Refining an antibody Fv against a Rhodanobacter DUF3887 protein

The surface that this antibody covers is part helix and part β-sheet, with aliphatic and aromatic side chains interspersed with lysines and arginines. It belongs to a DUF3887 domain-containing protein from an unclassified Rhodanobacter, and the sequence shown may be a single domain of that protein.

Target: MSSKLLDDLDHGQYAAAGADFDTKMKVLTPERLQSFWEKLPERWGALGARDNARLVQKDGNDIVVTPLHFGDKVANAVVVCTPAGQISGFHVFLQP

Starting Fv: VH: QVQLQQPGAELVKPGASVKLSCKASGYNLLALIINWVKQRPGQGLEWIGNIFPVLDIAHYNEKFKNKATLTVDTSSSTAYMQLSSLTSDDSAVYYCANQLLFPYYWGQGTLVTVSA VL: DIVMTQAAPSVPVTPGESVSISCRSSKSLDEDDPFGDLYWFLQRPGQSPQLLIYRISDRFSGVPDRFSGSGSGTAFTLRISRVEAEDVGVYYCLQSVSPPATFGAGTKLELK

Computed backbone of the complex, before any changes:
Amino acid sequence: MSSKLLDDLDHGQYAAAGADFDTKMKVLTPERLQSFWEKLPERWGALGARDNARLVQKDGNDIVVTPLHFGDKVANAVVVCTPAGQISGFHVFLQP
Amino acid sequence: QVQLQQPGAELVKPGASVKLSCKASGYNLLALIINWVKQRPGQGLEWIGNIFPVLDIAHYNEKFKNKATLTVDTSSSTAYMQLSSLTSDDSAVYYCANQLLFPYYWGQGTLVTVSA
Amino acid sequence: DIVMTQAAPSVPVTPGESVSISCRSSKSLDEDDPFGDLYWFLQRPGQSPQLLIYRISDRFSGVPDRFSGSGSGTAFTLRISRVEAEDVGVYYCLQSVSPPATFGAGTKLELK
Repeated sequence: MSSKLLDDLDHGQYAAAGADFDTKMKVLTPERLQSFWEKLPERWGALGARDNARLVQKDGNDIVVTPLHFGDKVANAVVVCTPAGQISGFHVFLQP
Repeated sequence: QVQLQQPGAELVKPGASVKLSCKASGYNLLALIINWVKQRPGQGLEWIGNIFPVLDIAHYNEKFKNKATLTVDTSSSTAYMQLSSLTSDDSAVYYCANQLLFPYYWGQGTLVTVSA
Repeated sequence: DIVMTQAAPSVPVTPGESVSISCRSSKSLDEDDPFGDLYWFLQRPGQSPQLLIYRISDRFSGVPDRFSGSGSGTAFTLRISRVEAEDVGVYYCLQSVSPPATFGAGTKLELK
């Protein structure tokens, strides 16, 4: 689920990226996802490798954390997955 | 669109505390970053702090770190700000605003009036 | 703390004119946190603020295209072409690049 989201974003498939969003997450339209995603390498450097994802459970949700390399910076992509199999959250945070 | 519900007004006495609510009905709060902003009558906006429920982290403007406490209750989809040791300087409108990635959606604000 | 300066406290305007509203930061926003953001909000009388522009130049959904943002470093501009009566209110910039997030003092747009 989270790897498909990131793969779709990497390949410019912004409509497909939101396919598993829950109803409230649909406010992140393909246009908003594109605007968000394409600015990251402009600010941080070219997107490179991903590290292995890790899973954390919180409040009944699976939180999948995937480190992303942008030049010499690393950012955590954080995807919140519900028990129903929907994406209910998406964040990207720069590692300190 | 994201809908944030705040009570319209609170009348409180000096020295008391108040807990202001900000309800994001239908949202998983783990999706959101909740910001809190103060505006005194006829004045500009001041950022108080934010809370990142997914990380269990709150950040505070140093000016407010001994005044405000930010919490969340994910089961009720409600963020809270508690203001302590109220004085007349705390009389203001308090907004919550959520972020979903970059966009910033504002609640309607709660007018807090501190009066003897 | 980064100080955000909106040098003009008010700007009088005639409907149909174009105007620019300036916001300057005390420190370059490019150098501190590339994740950060520069926002523009409008607060109409008696209302909560509403988002116009995020990430310096990205117009929020539903905001008319006569609003545009630009800038880099320490200097940022909100441009409003062909001002309408509904555009009156106070315009605020906000930086969230370096904690604490800080607002400019606001620029009031008013009809002549």

All structures and binding effects described here are computational predictions, and none comes from an experiment. Numbering is sequential along each chain and follows no antibody scheme. Antibody residues are marked heavy or light, and unmarked residues belong to the target. Each step modifies the current lead, the best design so far, which at first is the starting Fv.

1. Heavy p.Tyr27Val/p.Leu55Val shortens two side chains. In CDR-H1, heavy Tyr27 lies against Lys24 and hydrogen-bonds to its backbone, while in CDR-H2, heavy Leu55 touches Phe93. Predicted binding is essentially unchanged, and the starting Fv remains the current lead. Heavy Val55 still reaches Phe93, but heavy Val27 only grazes Lys24, and the salt bridge from heavy Asp56 to Lys58 disappears. Neither original side chain seems essential.

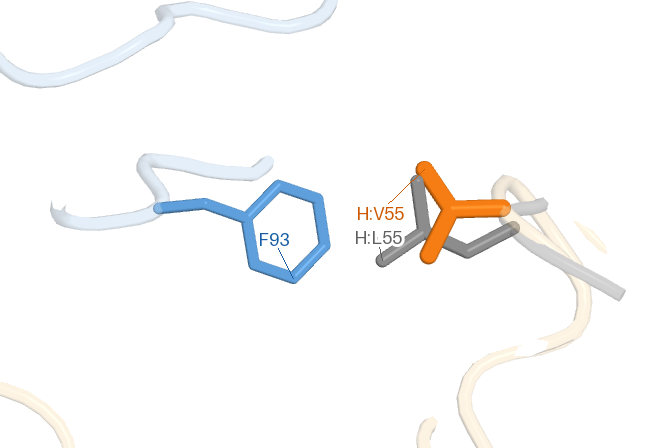
Heavy p.Leu55Val is shown beside Phe93, with the old side chain in gray, the new one in orange and the target in blue. The close-ups each come from a single predicted structure, whose polar contacts are dashed; some don't hold up in repeat predictions, and the text doesn't count them.

2. Heavy p.Tyr27Arg/p.Leu30Phe replaces the tyrosine on Lys24 and a CDR-H1 leucine that nestles among Lys58, Asn61 and Val80. The pair is predicted to impair binding severely and is dropped. The variant cannot be placed reliably on the target, so its contacts are unknown. A phenyl ring may crowd the leucine's site, or arginine may be repelled by Lys24.

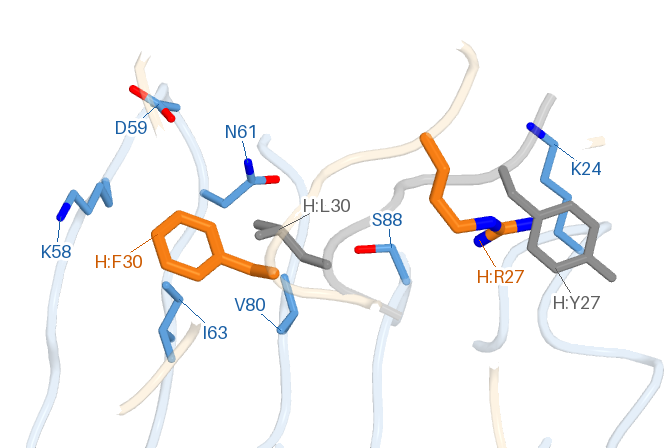
Heavy p.Tyr27Arg/p.Leu30Phe appears with target residues including Lys24, Lys58, Asn61 and Val80.

3. Heavy p.Leu30Asp/p.Phe102Ile changes the same leucine along with a CDR-H3 phenylalanine that rests on Phe36. The modelled interaction gets much weaker, and the current lead stands. Again there is no dependable binding geometry. Burying a carboxylate near Val80 would plausibly be costly, although the loss of the aromatic ring may also contribute.

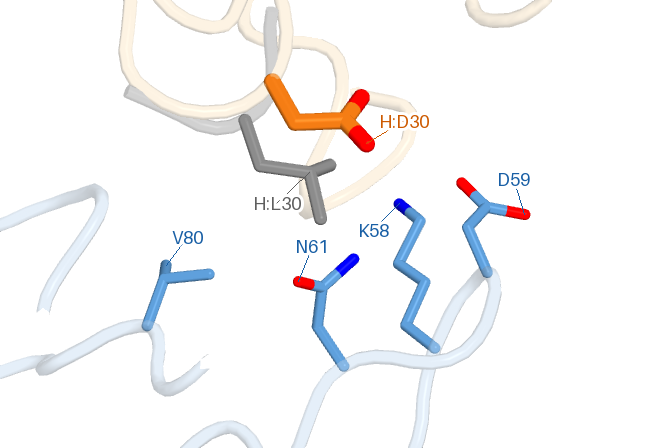
Heavy p.Leu30Asp is laid onto the earlier design's pose, near Lys58, Asp59, Asn61 and Val80.

4. Heavy p.Asn28Tyr/p.Phe52Met alters a CDR-H1 asparagine that hydrogen-bonds to Asn61 and Ser88, and a CDR-H2 ring that contacts Phe93. This combination is expected to reduce affinity sharply and is set aside. The arrangement of the complex is too uncertain to interpret. Tyrosine may be too large for the asparagine's polar niche, and methionine may substitute poorly for a flat ring.

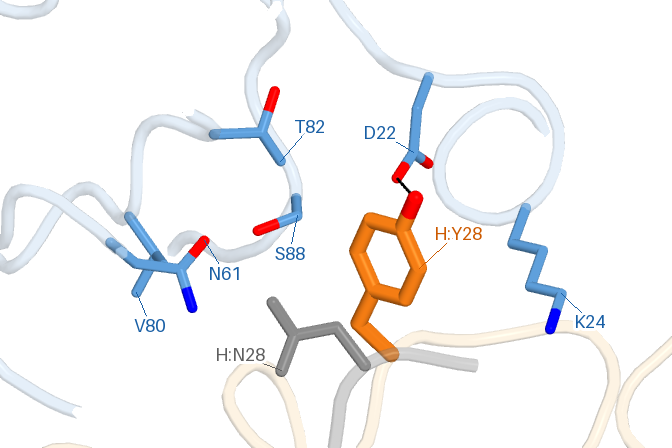
Heavy p.Asn28Tyr is drawn with nearby target residues, among them Asn61, Thr82 and Ser88.

5. Heavy p.Val54Pro/p.Pro103Leu adds a proline to CDR-H2 and removes one from CDR-H3. Heavy Val54 touches Ile63, His91 and Phe93, whereas heavy Pro103 has no consistent partner. The change is predicted to stabilize the complex, and the variant becomes the current lead. Heavy Pro54 keeps the Ile63 contact, heavy Leu103 reaches Val27 and Arg32, and heavy Phe52 gains Val78. Added nonpolar packing, perhaps with a stiffer CDR-H2, appears to outweigh hydrogen bonds lost at heavy Asn28 and heavy Leu30. The two substitutions cannot be credited separately.

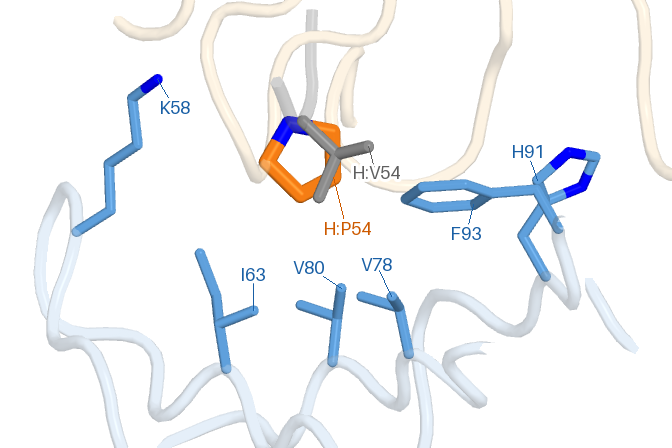
Heavy p.Val54Pro is shown with target strand residues including Ile63, His91 and Phe93.

6. Heavy p.Phe52Ile/p.Leu103Thr replaces the ring that now spans Val78, His91 and Phe93, and the leucine on Val27 and Arg32. These substitutions are expected to hurt and are not kept. Heavy Ile52 retains only Phe93, and heavy Thr103 makes no lasting contact. Both smaller, β-branched residues probably fall short of surfaces that their predecessors cover.

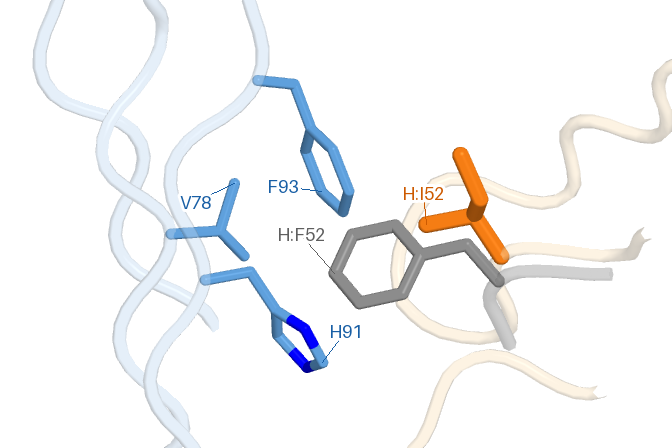
Heavy p.Phe52Ile faces Val78, His91 and Phe93.

7. Heavy p.Phe102Asn/p.Tyr105Val removes two CDR-H3 rings, the first lying on Phe36 and the second just brushing Val27. The modelled interaction gets weaker, so the current lead is retained. Heavy Asn102 scarcely meets Phe36, and heavy Val105 has no stable partner. Since the tyrosine makes so little contact, the short polar residue at heavy position 102 is the likelier cause.

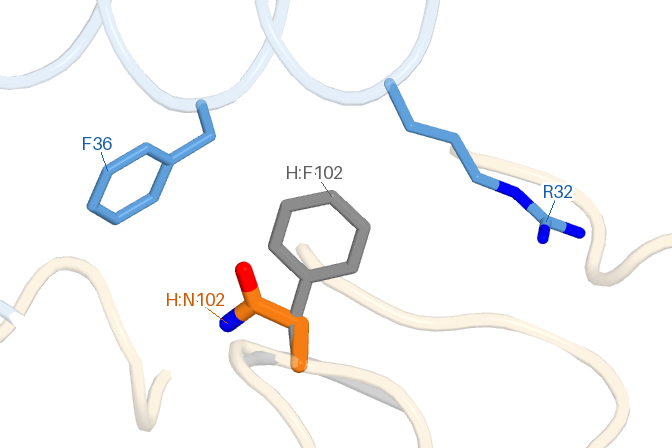
Heavy p.Phe102Asn is seen next to Arg32 and Phe36.

8. Heavy p.Tyr27Arg/p.Phe102Met exchanges the aromatic residues that contact Lys24 and Phe36, respectively. Expected affinity stays about level, and neither substitution is adopted. Heavy Arg27 leaves the target, heavy Val2 takes up contact with Lys24, and heavy Met102 lies along Arg32 and Phe36. A long nonpolar side chain can apparently stand in for heavy Phe102. The tolerance of arginine here also points to heavy p.Leu30Phe as the main problem in step 2, although the background differs.

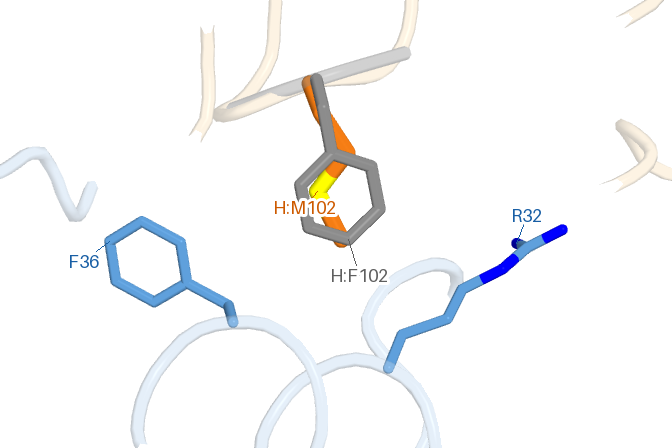
Heavy p.Phe102Met is drawn alongside Arg32 and Phe36.

9. Heavy p.Leu101Tyr changes a single CDR-H3 residue, which sits between the helical region and the sheet, touching Leu28, Phe36, Phe90 and His91. It is predicted to improve binding and is carried forward. Heavy Tyr101 contacts Met25, Val27, Leu28, Phe90 and His91, and hydrogen-bonds to the Phe90 backbone. Tyrosine probably suits the site because its ring covers nonpolar surface while its hydroxyl can satisfy a main-chain polar group.

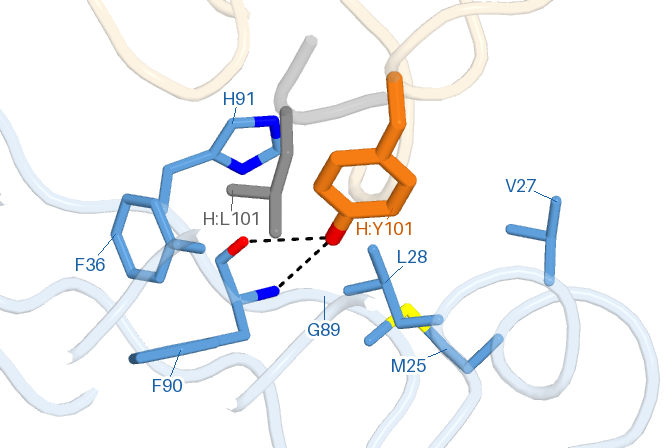
Heavy p.Leu101Tyr is shown amid target residues including Met25, Leu28, Phe90 and His91.

10. Heavy p.Phe52Leu/p.Leu100Phe takes away the ring on Val78, His91 and Phe93 and enlarges a CDR-H3 leucine that touches Val27. Together they are predicted to destabilize the complex, and the variant is discarded. Heavy Phe100 spreads over Lys24, Met25 and Val27, but heavy Leu52 holds only Phe93, as isoleucine does in step 6. Reduced coverage of the sheet is the likely cost.

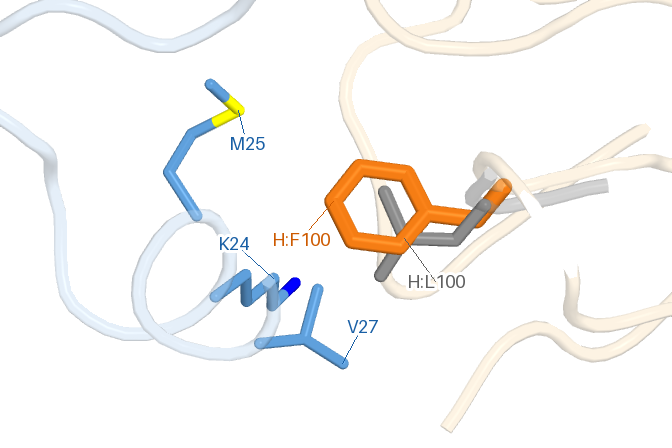
Heavy p.Leu100Phe appears beside Lys24, Met25 and Val27.

11. Heavy p.Asp56Gly/p.Tyr101Leu removes the CDR-H2 carboxylate paired with Lys58 and reverts the tyrosine bonded to the Phe90 backbone. This is expected to reduce affinity greatly, leaving the current lead in place. Heavy Gly56 hardly reaches Lys58, and heavy Leu101 touches Leu28, Phe36 and Phe90 without the hydrogen bond. Step 9 suggests that the reversion explains part of the decline, and the glycine may add to it through lost charge pairing or a looser loop.

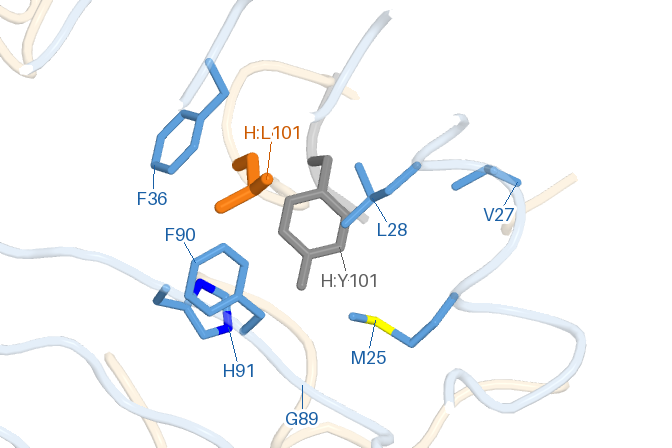
Heavy p.Tyr101Leu is drawn with target residues including Leu28, Phe36 and Phe90.

12. Heavy p.Tyr101Leu/light p.Phe35Asp combines the same reversion with replacement of a CDR-L1 ring that leans on Phe36. The pair is predicted to impair binding and is not retained. The antibody shifts on the target, light Asp35 meets Trp44, and the hydrogen bond to Phe90 is again absent. Losing the tyrosine could be explanation enough, so the effect of the aspartate remains unclear.

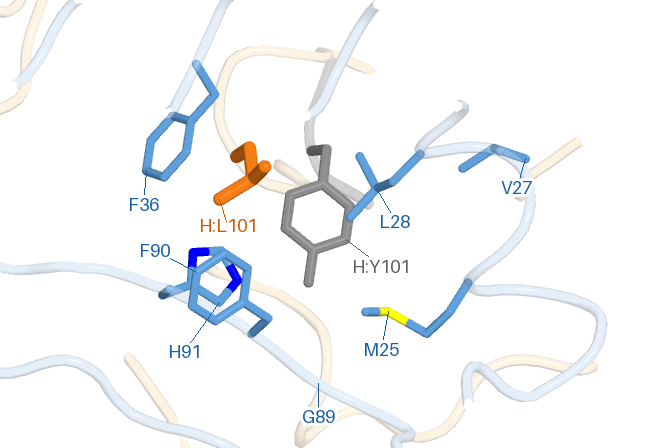
Heavy p.Tyr101Leu is viewed against target residues including Met25, Val27, Phe90 and His91.

13. Heavy p.Tyr101Gly/p.Phe102Ala truncates adjacent residues, the tyrosine that reaches from Met25 to His91 and the phenylalanine now resting on Arg32. The modelled interaction gets far weaker, and the current lead stays. Neither small residue keeps a steady hold on the target. Hydrogen bonds return at heavy Tyr27 and heavy Asn28, but they apparently cannot replace the packing of CDR-H3.

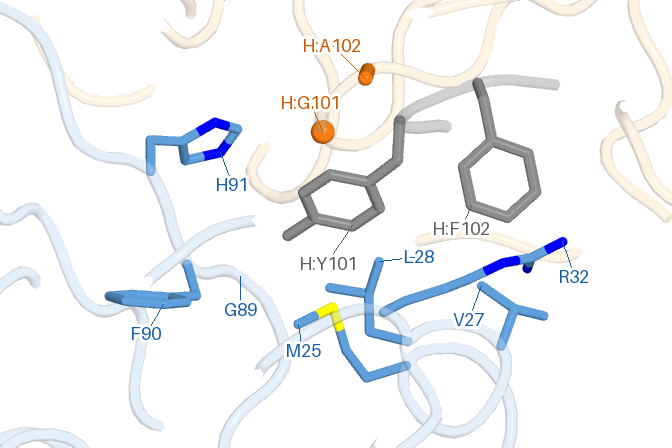
Heavy p.Tyr101Gly/p.Phe102Ala is shown with target residues including Met25, Arg32, Phe90 and His91.

14. Heavy p.Leu100Phe, now on its own, enlarges the leucine beside Val27. It is expected neither to help nor to hurt appreciably and is not adopted. The ring again covers Lys24, Met25 and Val27, while heavy Ala31 loses its contact with Lys24, so gain and loss may cancel. This neutral result implicates heavy p.Phe52Leu in the decline at step 10.

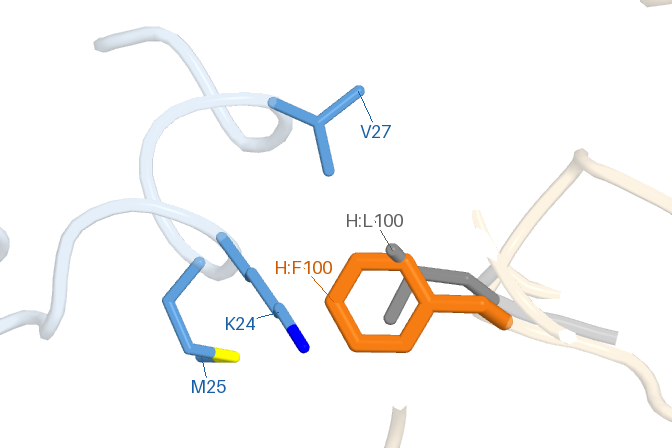
Lys24, Met25 and Val27 are drawn around heavy p.Leu100Phe.

15. Heavy p.Ala31Ser/p.Leu100Phe changes both the CDR-H1 alanine on Lys24 and the leucine on Val27. The combination is expected to enhance affinity and becomes the current lead. Heavy Phe100 makes the same contacts as in step 14, and heavy Ser31 hydrogen-bonds to the Ser88 backbone. That comparison credits the serine, whose hydroxyl probably gives the position a new partner once the ring occupies Lys24. Whether serine would help without the phenylalanine is untested.

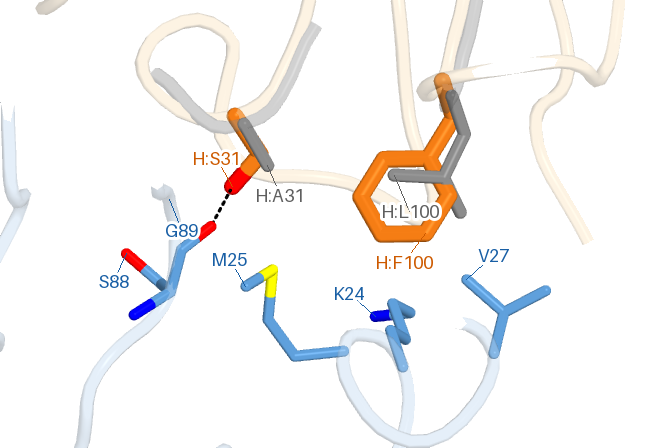
Heavy p.Ala31Ser/p.Leu100Phe appears with Lys24, Met25, Val27, Ser88 and Gly89.

16. Heavy p.Pro54Val/light p.Asp33Gln reverts the proline, which touches Ile63 and Val80 and bonds through its backbone to Lys58, and neutralizes a CDR-L1 aspartate that skims Arg43. The change is predicted to destabilize the complex markedly and is rejected. Heavy Val54 contacts Ile63, Val78 and Phe93, and light Gln33 hydrogen-bonds to Arg43, but heavy Phe52 loses Val78 and heavy Asp56 loses its salt bridge. Proline may hold CDR-H2 in a favorable shape, although removing a negative charge near Arg43 could also matter.

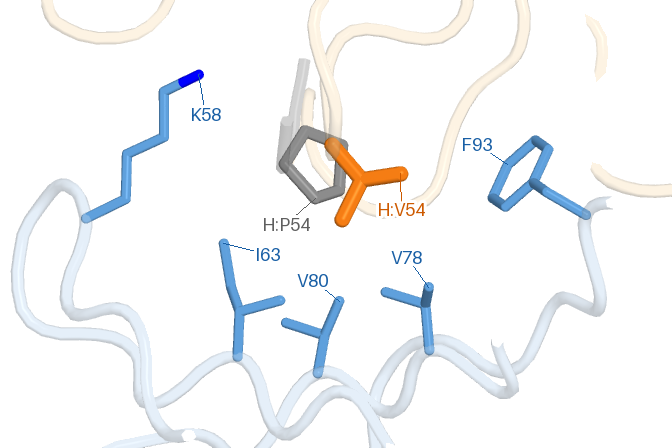
Heavy p.Pro54Val is shown with Lys58, Ile63, Val78, Val80 and Phe93.

The best design overall comes from step 15 and carries heavy p.Ala31Ser/p.Val54Pro/p.Leu100Phe/p.Leu101Tyr/p.Pro103Leu. Its predicted binding is much stronger than that of the starting Fv, and its interface is modelled with confidence.

Final Fv: VH: QVQLQQPGAELVKPGASVKLSCKASGYNLLSLIINWVKQRPGQGLEWIGNIFPPLDIAHYNEKFKNKATLTVDTSSSTAYMQLSSLTSDDSAVYYCANQFYFLYYWGQGTLVTVSA VL: DIVMTQAAPSVPVTPGESVSISCRSSKSLDEDDPFGDLYWFLQRPGQSPQLLIYRISDRFSGVPDRFSGSGSGTAFTLRISRVEAEDVGVYYCLQSVSPPATFGAGTKLELK

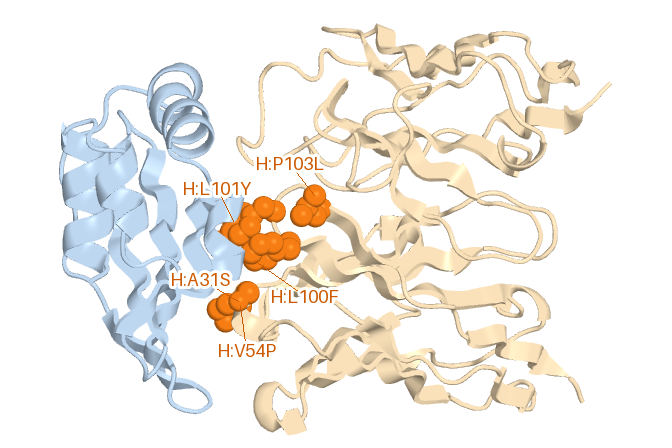
The whole final complex is shown with the target in pale blue, the antibody in pale orange and the side chains that differ from the start as orange spheres.

Against this target, the predictions favor large, mostly nonpolar side chains in CDR-H3. The clearest preference is for tyrosine at heavy 101, where it packs among Met25, Leu28, Phe90 and His91 and bonds to the Phe90 backbone. Heavy 102 appears to accept phenylalanine or methionine, and heavy 100 accepts leucine or phenylalanine, the latter best accompanied by serine at heavy 31. Leucine at heavy 103 arrives in a favorable pair, but its own contribution is unresolved.

Over the sheet, the favored designs have leucine at heavy 30, an aromatic ring at heavy 52, proline at heavy 54 and aspartate at heavy 56 opposite Lys58, although this evidence comes from paired substitutions. Light Pro34 and light Phe35 add nonpolar cover around Phe36, while heavy 27 tolerates varied side chains. The predictions argue against shrinking heavy 101, placing small or short polar residues at heavy 102, replacing the ring at heavy 52, and introducing bulk or charge at heavy 30.